An arginine near the end of the target's chain offers a binder two kinds of hold: a long, charged side chain to lie against and a stretch of backbone to pair with. The target is an ankyrin repeat domain-containing protein from Pseudomonadota, possibly a single domain of it, and the binder is a 91-residue minibinder. All structures and binding effects described here were computed, not measured.

Target sequence: MEPANIFEAARAANLVATRAFLDAGAKVDAVNNAGFTALECAAMGTNGTPADEHLPVLRLLIEAGSTLEHQGRGGRTALYLAAEFSRGPEAVQLLLDAGSKGRYS

Starting binder sequence: MKLTVENALEFAKEAMKLAGVPADKFKPEVLGQTDTVITLLFTKGDIRTRLKVFLLPSGRIVVPMRIYKAGDEDDPDKSINPIFVMPPLKN

Modelled complex:
Amino acid sequence: MEPANIFEAARAANLVATRAFLDAGAKVDAVNNAGFTALECAAMGTNGTPADEHLPVLRLLIEAGSTLEHQGRGGRTALYLAAEFSRGPEAVQLLLDAGSKGRYS
Amino acid sequence: MKLTVENALEFAKEAMKLAGVPADKFKPEVLGQTDTVITLLFTKGDIRTRLKVFLLPSGRIVVPMRIYKAGDEDDPDKSINPIFVMPPLKN
Repeated sequence: MEPANIFEAARAANLVATRAFLDAGAKVDAVNNAGFTALECAAMGTNGTPADEHLPVLRLLIEAGSTLEHQGRGGRTALYLAAEFSRGPEAVQLLLDAGSKGRYS
Repeated sequence: MKLTVENALEFAKEAMKLAGVPADKFKPEVLGQTDTVITLLFTKGDIRTRLKVFLLPSGRIVVPMRIYKAGDEDDPDKSINPIFVMPPLKN
């Protein structure tokens, strides 16, 4: 089944569909009905998608200018979501390298 | 460095201090462990602080945290959800 929108494409790690929605004019920082951007959807992923498959989609959305510090439900950023949903240490590192912030001591 | 339960507890306690949670009043429990992630639950009465201590490829430590009450485990709107990028532990 093909994704109906950029949010479904991003959550499913579907790089081709995610790129196609961006090329067709999808706004990179638009939110779905739950208040998540495509970057946040990619960071959450789905059960059954290997964690490393989301890296190209995360990279694409970052390069397209996604706002890294957008807060979805519970004040959670893409950085938090990637870490909490265990997209693997590589996804968390990618977001930090792109400029995502946490709190420091 | 290698991620161990011992250093993960130290990172978790420091993150809790930064969040204003007095870790010494809580009982820690290890919920899960891999080479790169240790999941911890700190409990004091009804108050829960669940953390993951992530070892990144760069060697940095990242600690997502969720502070919530028992019974609210699945509602992110009923929790405080900070994430900390930790400094190295002091030697």

That arginine is R103. In the starting model, the binder's strand 5 paired with its backbone, while strands 3 and 4 covered a helical surface formed by target Y80, A83, P89 and V92. An acidic binder loop met target R73. Each round made substitutions in the template, meaning the best design so far, and was judged against it.

## Round 1: P64->M/I83->V

With P64->M/I83->V, predicted binding improved. On binder strand 4, M64 kept the proline's contacts with target Y80 and A83 and extended to E84. On strand 5, V83 did what isoleucine had done, resting against target L79 and Y80 and pairing with the R103 backbone. Binder L56 and V85 also reached target L96, although binder R50 lost its salt bridge to E84.

Methionine's flexible, nonpolar chain may have filled this surface better, but the substitutions came together and neither can take the credit alone. The variant became the template.

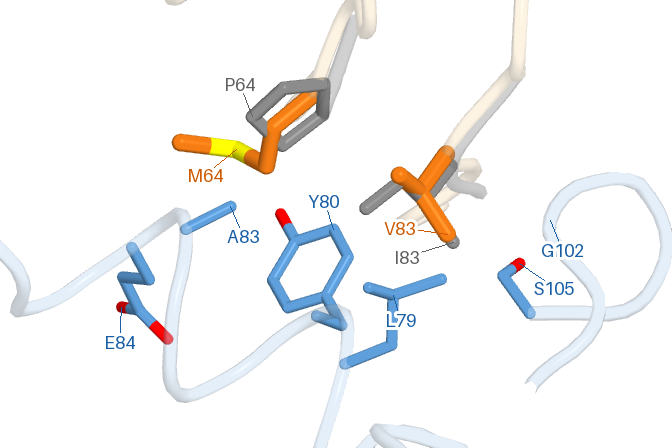
P64->M and I83->V near target L79, Y80, A83 and E84, with old side chains in gray, new ones in orange and target residues in blue. In every panel, a dashed line is a polar contact in that particular model; the text counts only contacts that most of the models share.

## Round 2: A19->Q/V53->I

The comparison of A19->Q/V53->I with the template came out as better predicted binding. In binder helix 1, A19 had made no steady contact, whereas Q19 hydrogen-bonded to target R103. Position 53, on strand 3, had no lasting contact before or after. Binder R66 gained a salt bridge to target E84 while approaching the like-charged R76.

A neutral amide is a natural partner for arginine, though an indirect contribution from I53 cannot be excluded. Both substitutions were carried forward.

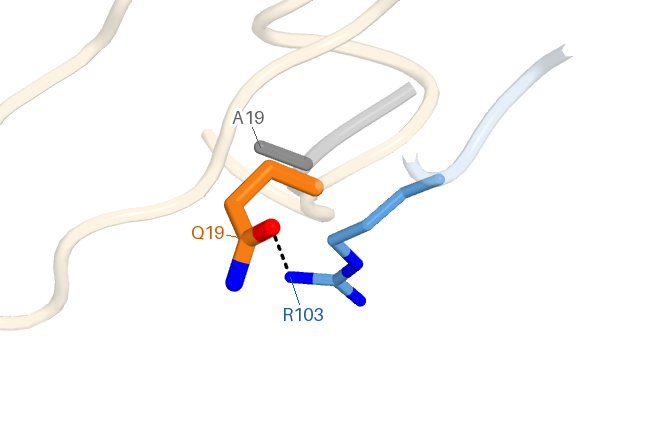
A19->Q beside target R103.

## Round 3: F84->T

F84->T was flagged as probably binding more loosely than the template. On binder strand 5, the phenylalanine had lain against target R103 and Y104, but threonine only grazed R103. Binder K52 also lost its hydrogen bond to the target's A83 backbone. A broad, nonpolar ring can cover both an arginine and a tyrosine, and threonine presumably offered too little surface. F84 was retained.

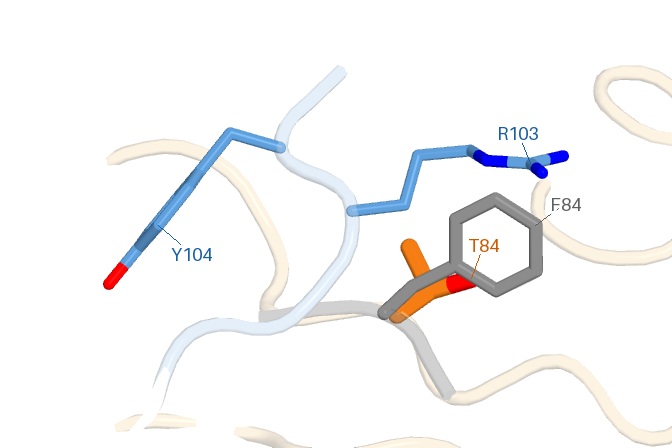
F84->T with target R103 and Y104.

## Round 4: L56->G

In the L56->G variant, predicted recognition of the target was far poorer than in the template. From binder strand 3, the leucine had covered target P89, V92, Q93 and L96. Glycine scarcely reached Q93, and a new contact between binder V62 and target L96 did not compensate. Removing the side chain probably uncovered a largely hydrophobic patch and may also have loosened the strand. The template was unchanged.

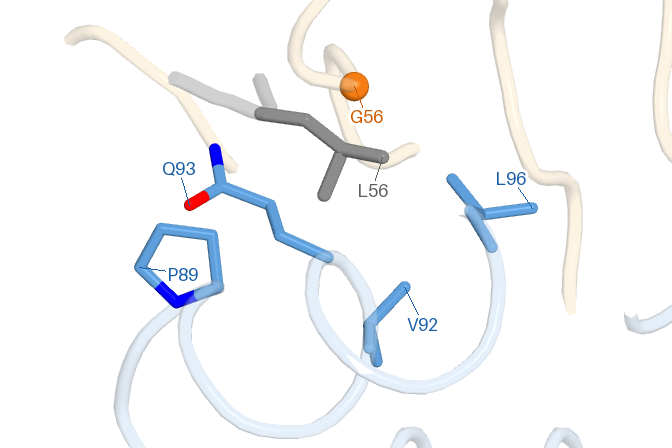
L56->G facing target P89, V92, Q93 and L96.

## Round 5: F54->E/S58->T

Benchmarked against the template, F54->E/S58->T ranked far lower for predicted binding. F54, on binder strand 3, had contacted target A83, P89 and V92, of which glutamate kept only P89. In the nearby loop, T58 still hydrogen-bonded to target Q93 but lacked the bond made by serine's backbone. Binder T36, L56 and P57 also lost contacts.

A charge on this nonpolar surface is the likelier culprit, although the round did not separate the substitutions. Neither was kept.

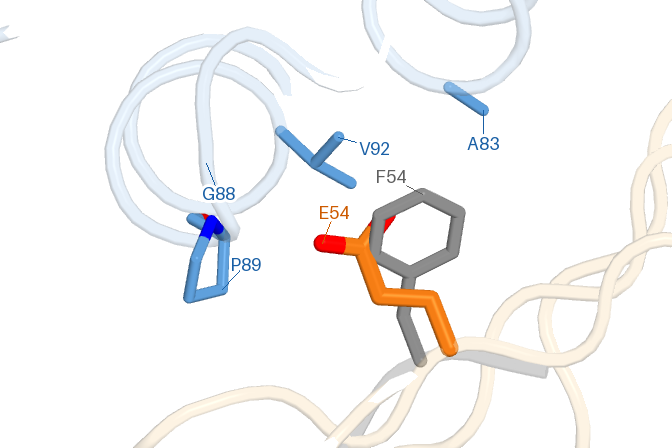
F54->E with target A83, G88, P89 and V92.

## Round 6: T36->Y/M64->R

Owing to T36->Y/M64->R, the modelled complex weakened greatly. In a binder loop, Y36 touched target P89 just as threonine had. R64 retained methionine's contacts with target Y80, A83 and E84 and added a hydrogen bond to Y80, while binder R66 lost its salt bridge to E84.

The direct contacts hardly explain so large a drop. Partly burying the arginine's charge or accommodating the bulky tyrosine may have been costly. The pair was discarded.

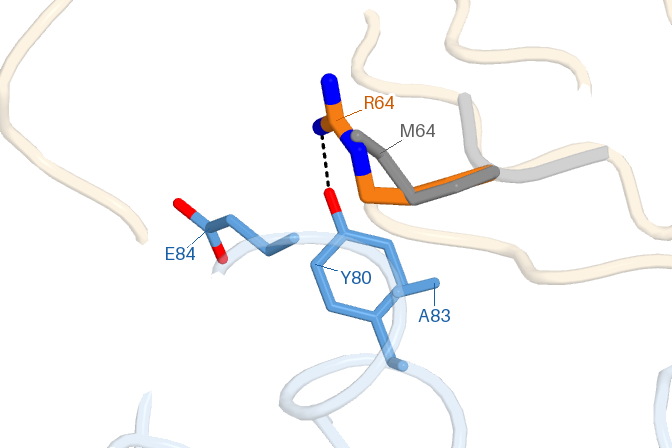
M64->R near target Y80, A83 and E84.

## Round 7: L18->A/L55->M

As for L18->A/L55->M, predicted binding suffered badly. In binder helix 1, A18 still touched target Y104, and M55 on strand 3 only brushed target P89, as its predecessor had. The losses lay elsewhere: binder T36 left P89, and binder L56 left Q93 and L96. The leucines may have helped hold the binder in shape, but their own contacts leave the result unexplained. The template stood.

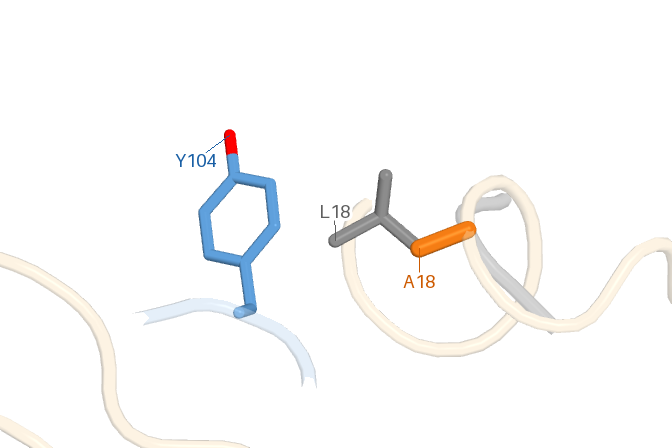
L18->A beside target Y104.

## Round 8: Q19->A/P76->F

Set against the template, Q19->A/P76->F was computed to bind far worse. Restoring alanine at binder position 19 removed the hydrogen bond to target R103. In the acidic loop, P76 had rested against target R73 and R76, whereas phenylalanine contacted R76 and E84. Binder K52 lost its bond to the target's A83 backbone, and binder L56 slipped off L96.

The result fits a useful role for Q19, but replacing a rigid proline could also have disturbed the loop. Neither substitution went forward.

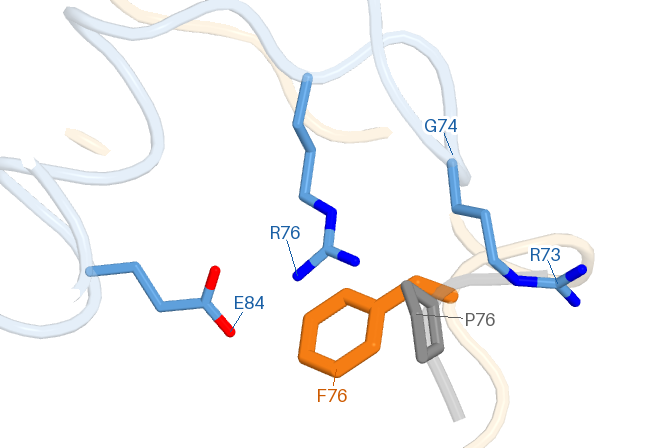
P76->F among target R73, G74, R76 and E84.

## Round 9: P82->V

P82->V emerged as probably a tighter binder than the template. On binder strand 5, proline had made only glancing contact with target Y80 and R103, while valine settled against R103. The predicted gain came despite the loss of binder M65's backbone hydrogen bond to Y80 and binder R66's salt bridge to E84. R66 also stopped crowding the like-charged target R76.

Valine favors strand geometry and restores the backbone NH that proline lacks, so it plausibly steadied the segment that pairs with the target. This variant became the template.

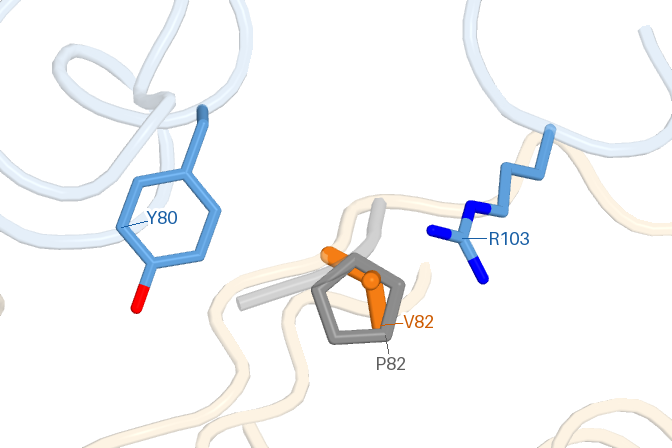
P82->V with target Y80 and R103.

## Round 10: K52->I/F84->K

For K52->I/F84->K, modelled recognition of the target fell far below the template's. K52, on binder strand 3, had hydrogen-bonded to the backbone of target A83, E84 and S86. Isoleucine merely leaned against E84. K84 gave up the phenylalanine's contacts with target R103 and Y104, only skimming G102, and binder Q19 lost its bond to R103.

Lysine suits the exposed carbonyls at a helix end, which isoleucine cannot satisfy, but it is an awkward neighbor for arginine. Both substitutions may therefore have hurt, and both were dropped.

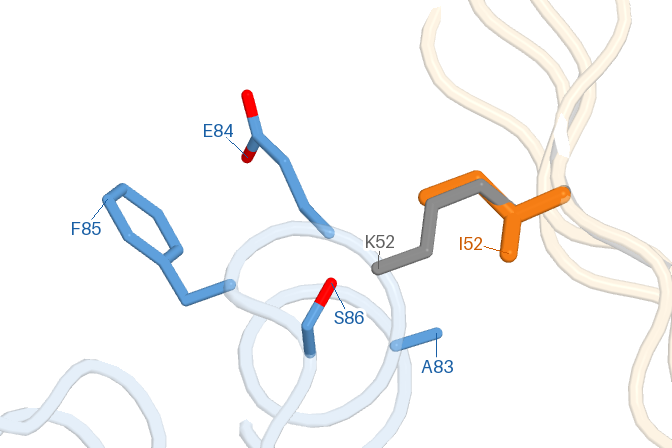
K52->I near target A83, E84, F85 and S86.

## Round 11: F54->Q

Measured against the template's model, F54->Q ranked lower for predicted binding. The binder's phenylalanine had sat firmly against target A83, G88, P89 and V92, and glutamine reached them only faintly. Nearby binder K52 lost its bonds to the A83 and S86 backbone. Because a neutral polar residue also fell short, avoiding charge seems insufficient here: the surface appears to need nonpolar bulk. F54 stayed.

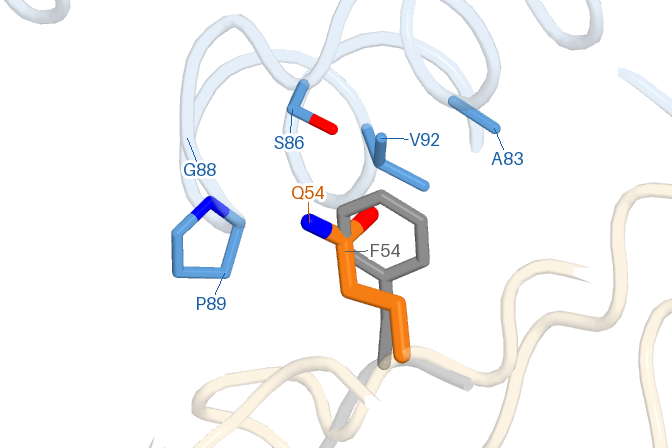
F54->Q facing target A83, S86, G88, P89 and V92.

## Round 12: S58->H/D77->E

With S58->H/D77->E, the modelled complex held about as well as before. Binder H58 made no steady contact, giving up serine's hydrogen bonding to target Q93. In the acidic loop, E77 preserved the salt bridge to target R73 but lost aspartate's close packing there and its bond to the G74 backbone. These hydrogen bonds may have been worth little, as is common where water competes for them. The template was not replaced.

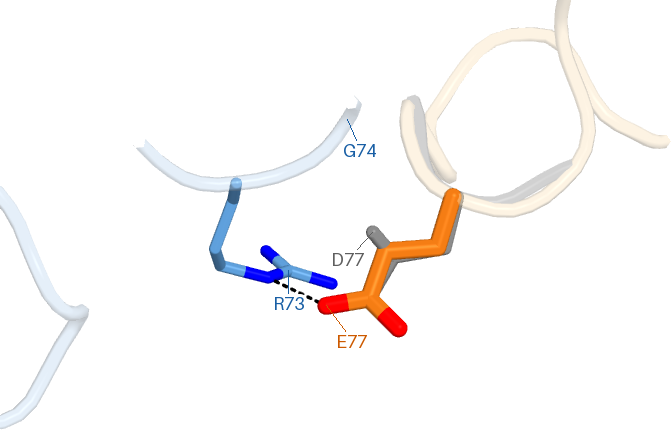
D77->E beside target R73 and G74.

## Round 13: V37->A

In the case of V37->A, predicted binding declined. V37, on binder strand 2, had rested against target G88, and alanine made no lasting contact. Binder F54 also lost touch with target V92. Glycine has no side chain to meet a partner halfway, so valine probably supplied the necessary reach and may have helped position F54. V37 was kept.

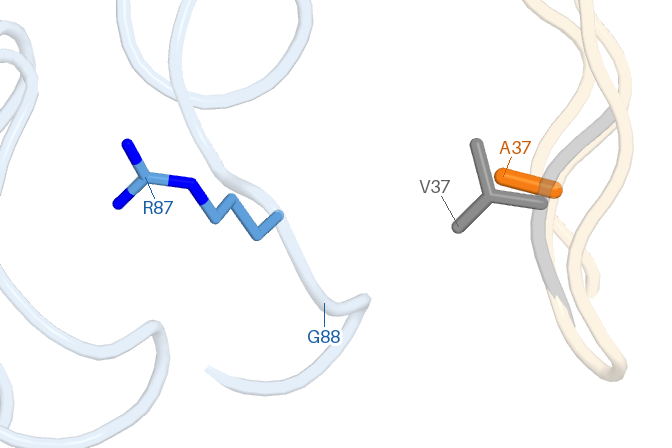
V37->A near target R87 and G88.

## Round 14: F84->H

Compared with the template, F84->H was predicted to bind worse. The binder's histidine stayed against target R103 but lost Y104, and the rest of the interface held. A smaller, more polar ring apparently did only part of phenylalanine's job. Together with the threonine and lysine variants, this suggested a need for a large, nonpolar face. The template kept F84.

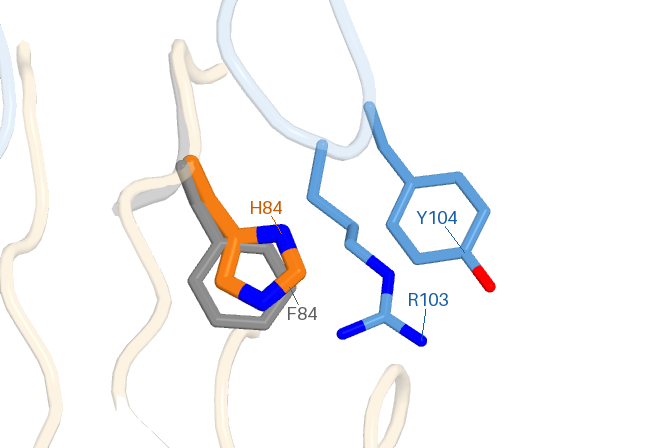
F84->H with target R103 and Y104.

## Round 15: D77->E

D77->E alone was flagged as probably indistinguishable from the template in binding. The binder's glutamate kept both the packing and the salt bridge with target R73, losing only the bond to the G74 backbone. A flexible arginine can presumably meet an acid of either length. The result also suggested that S58->H had been roughly neutral in round 12. D77 remained.

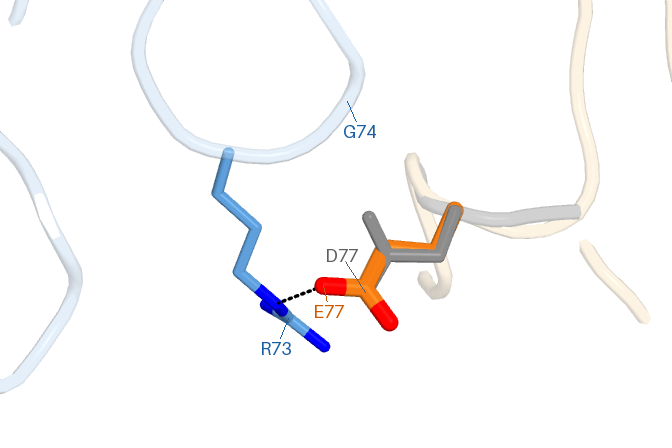
D77->E with target R73 and G74.

## Round 16: P76->F/N81->Q

In the P76->F/N81->Q variant, recognition of the target was predicted to be poorer. Binder F76 touched target R76 but no longer R73. On strand 5, Q81 reproduced asparagine's contacts with target G74, R76 and Y80. Meanwhile binder D75 lost its salt bridge to R73, and binder D77 lost its packing on R73 and its bond to G74.

Proline may hold these acids in position, although P76->F was never tested alone. The pair was set aside.

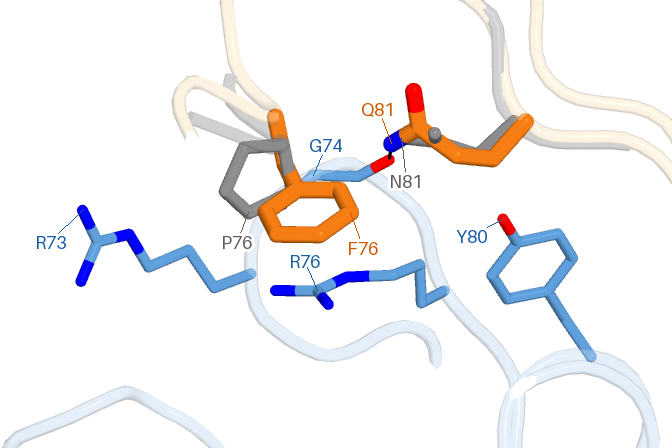
P76->F and N81->Q among target R73, G74, R76 and Y80.

## Round 17: L56->Y/P57->D

Benchmarked against the template, L56->Y/P57->D placed far lower for predicted binding. Binder Y56 kept leucine's contacts with target P89, V92 and Q93. In the adjoining loop, however, D57 abandoned proline's contacts with P89 and Q93, and binder S58 stopped hydrogen-bonding to Q93. New contacts from binder R60 to target L96 and D97 did not make up the difference.

Losing the proline may have reshaped the turn, or tyrosine may have been too bulky for a snug fit. Neither substitution was adopted.

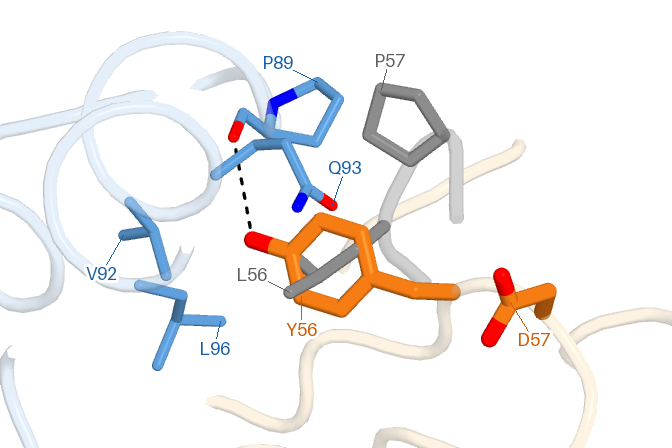
L56->Y and P57->D near target P89, V92, Q93 and L96.

## The resulting design

The best design was the template from round 9, carrying A19->Q/V53->I/P64->M/P82->V/I83->V. It was predicted to bind far better than the start, with a confidently modelled interface that again included the salt bridge from binder R50 to target E84.

Final binder sequence: MKLTVENALEFAKEAMKLQGVPADKFKPEVLGQTDTVITLLFTKGDIRTRLKIFLLPSGRIVVMMRIYKAGDEDDPDKSINVVFVMPPLKN

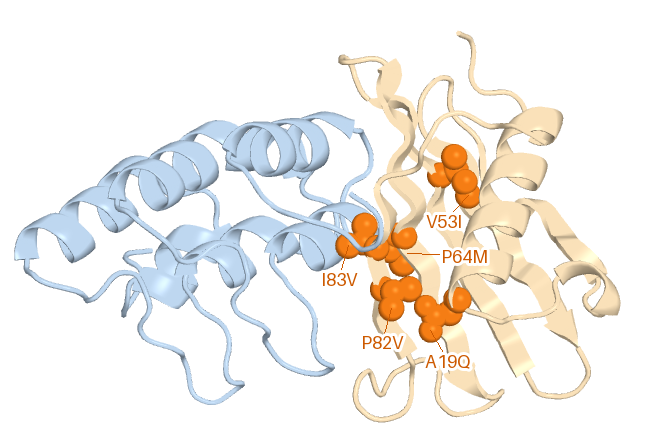
The final complex, with the target in pale blue, the binder in pale orange and side chains that differ from the start as orange spheres.

## What this target wants from a binder

The predictions favor nonpolar cover over the target surface formed by A83, G88, P89 and V92. Binder F54 and L56 carried this region, with V37 at its edge. Shrinking L56 or V37, or making F54 polar, lowered predicted binding.

At target R103 and Y104, they favor backbone pairing through binder positions 83 and 85, a strand-forming valine at 82 and a large, nonpolar aromatic at 84. Small, polar or positively charged residues at 84 are best avoided.

Other preferences rest on paired substitutions and are less certain: methionine at binder position 64 against target Y80, glutamine at 19 for target R103, and lysine at 52 for the backbone around target A83 to S86. Replacing binder L18, L55, P57 or P76 also looks risky. The models were more forgiving at the rim, where binder position 58 tolerated histidine and either aspartate or glutamate at 77 could meet target R73.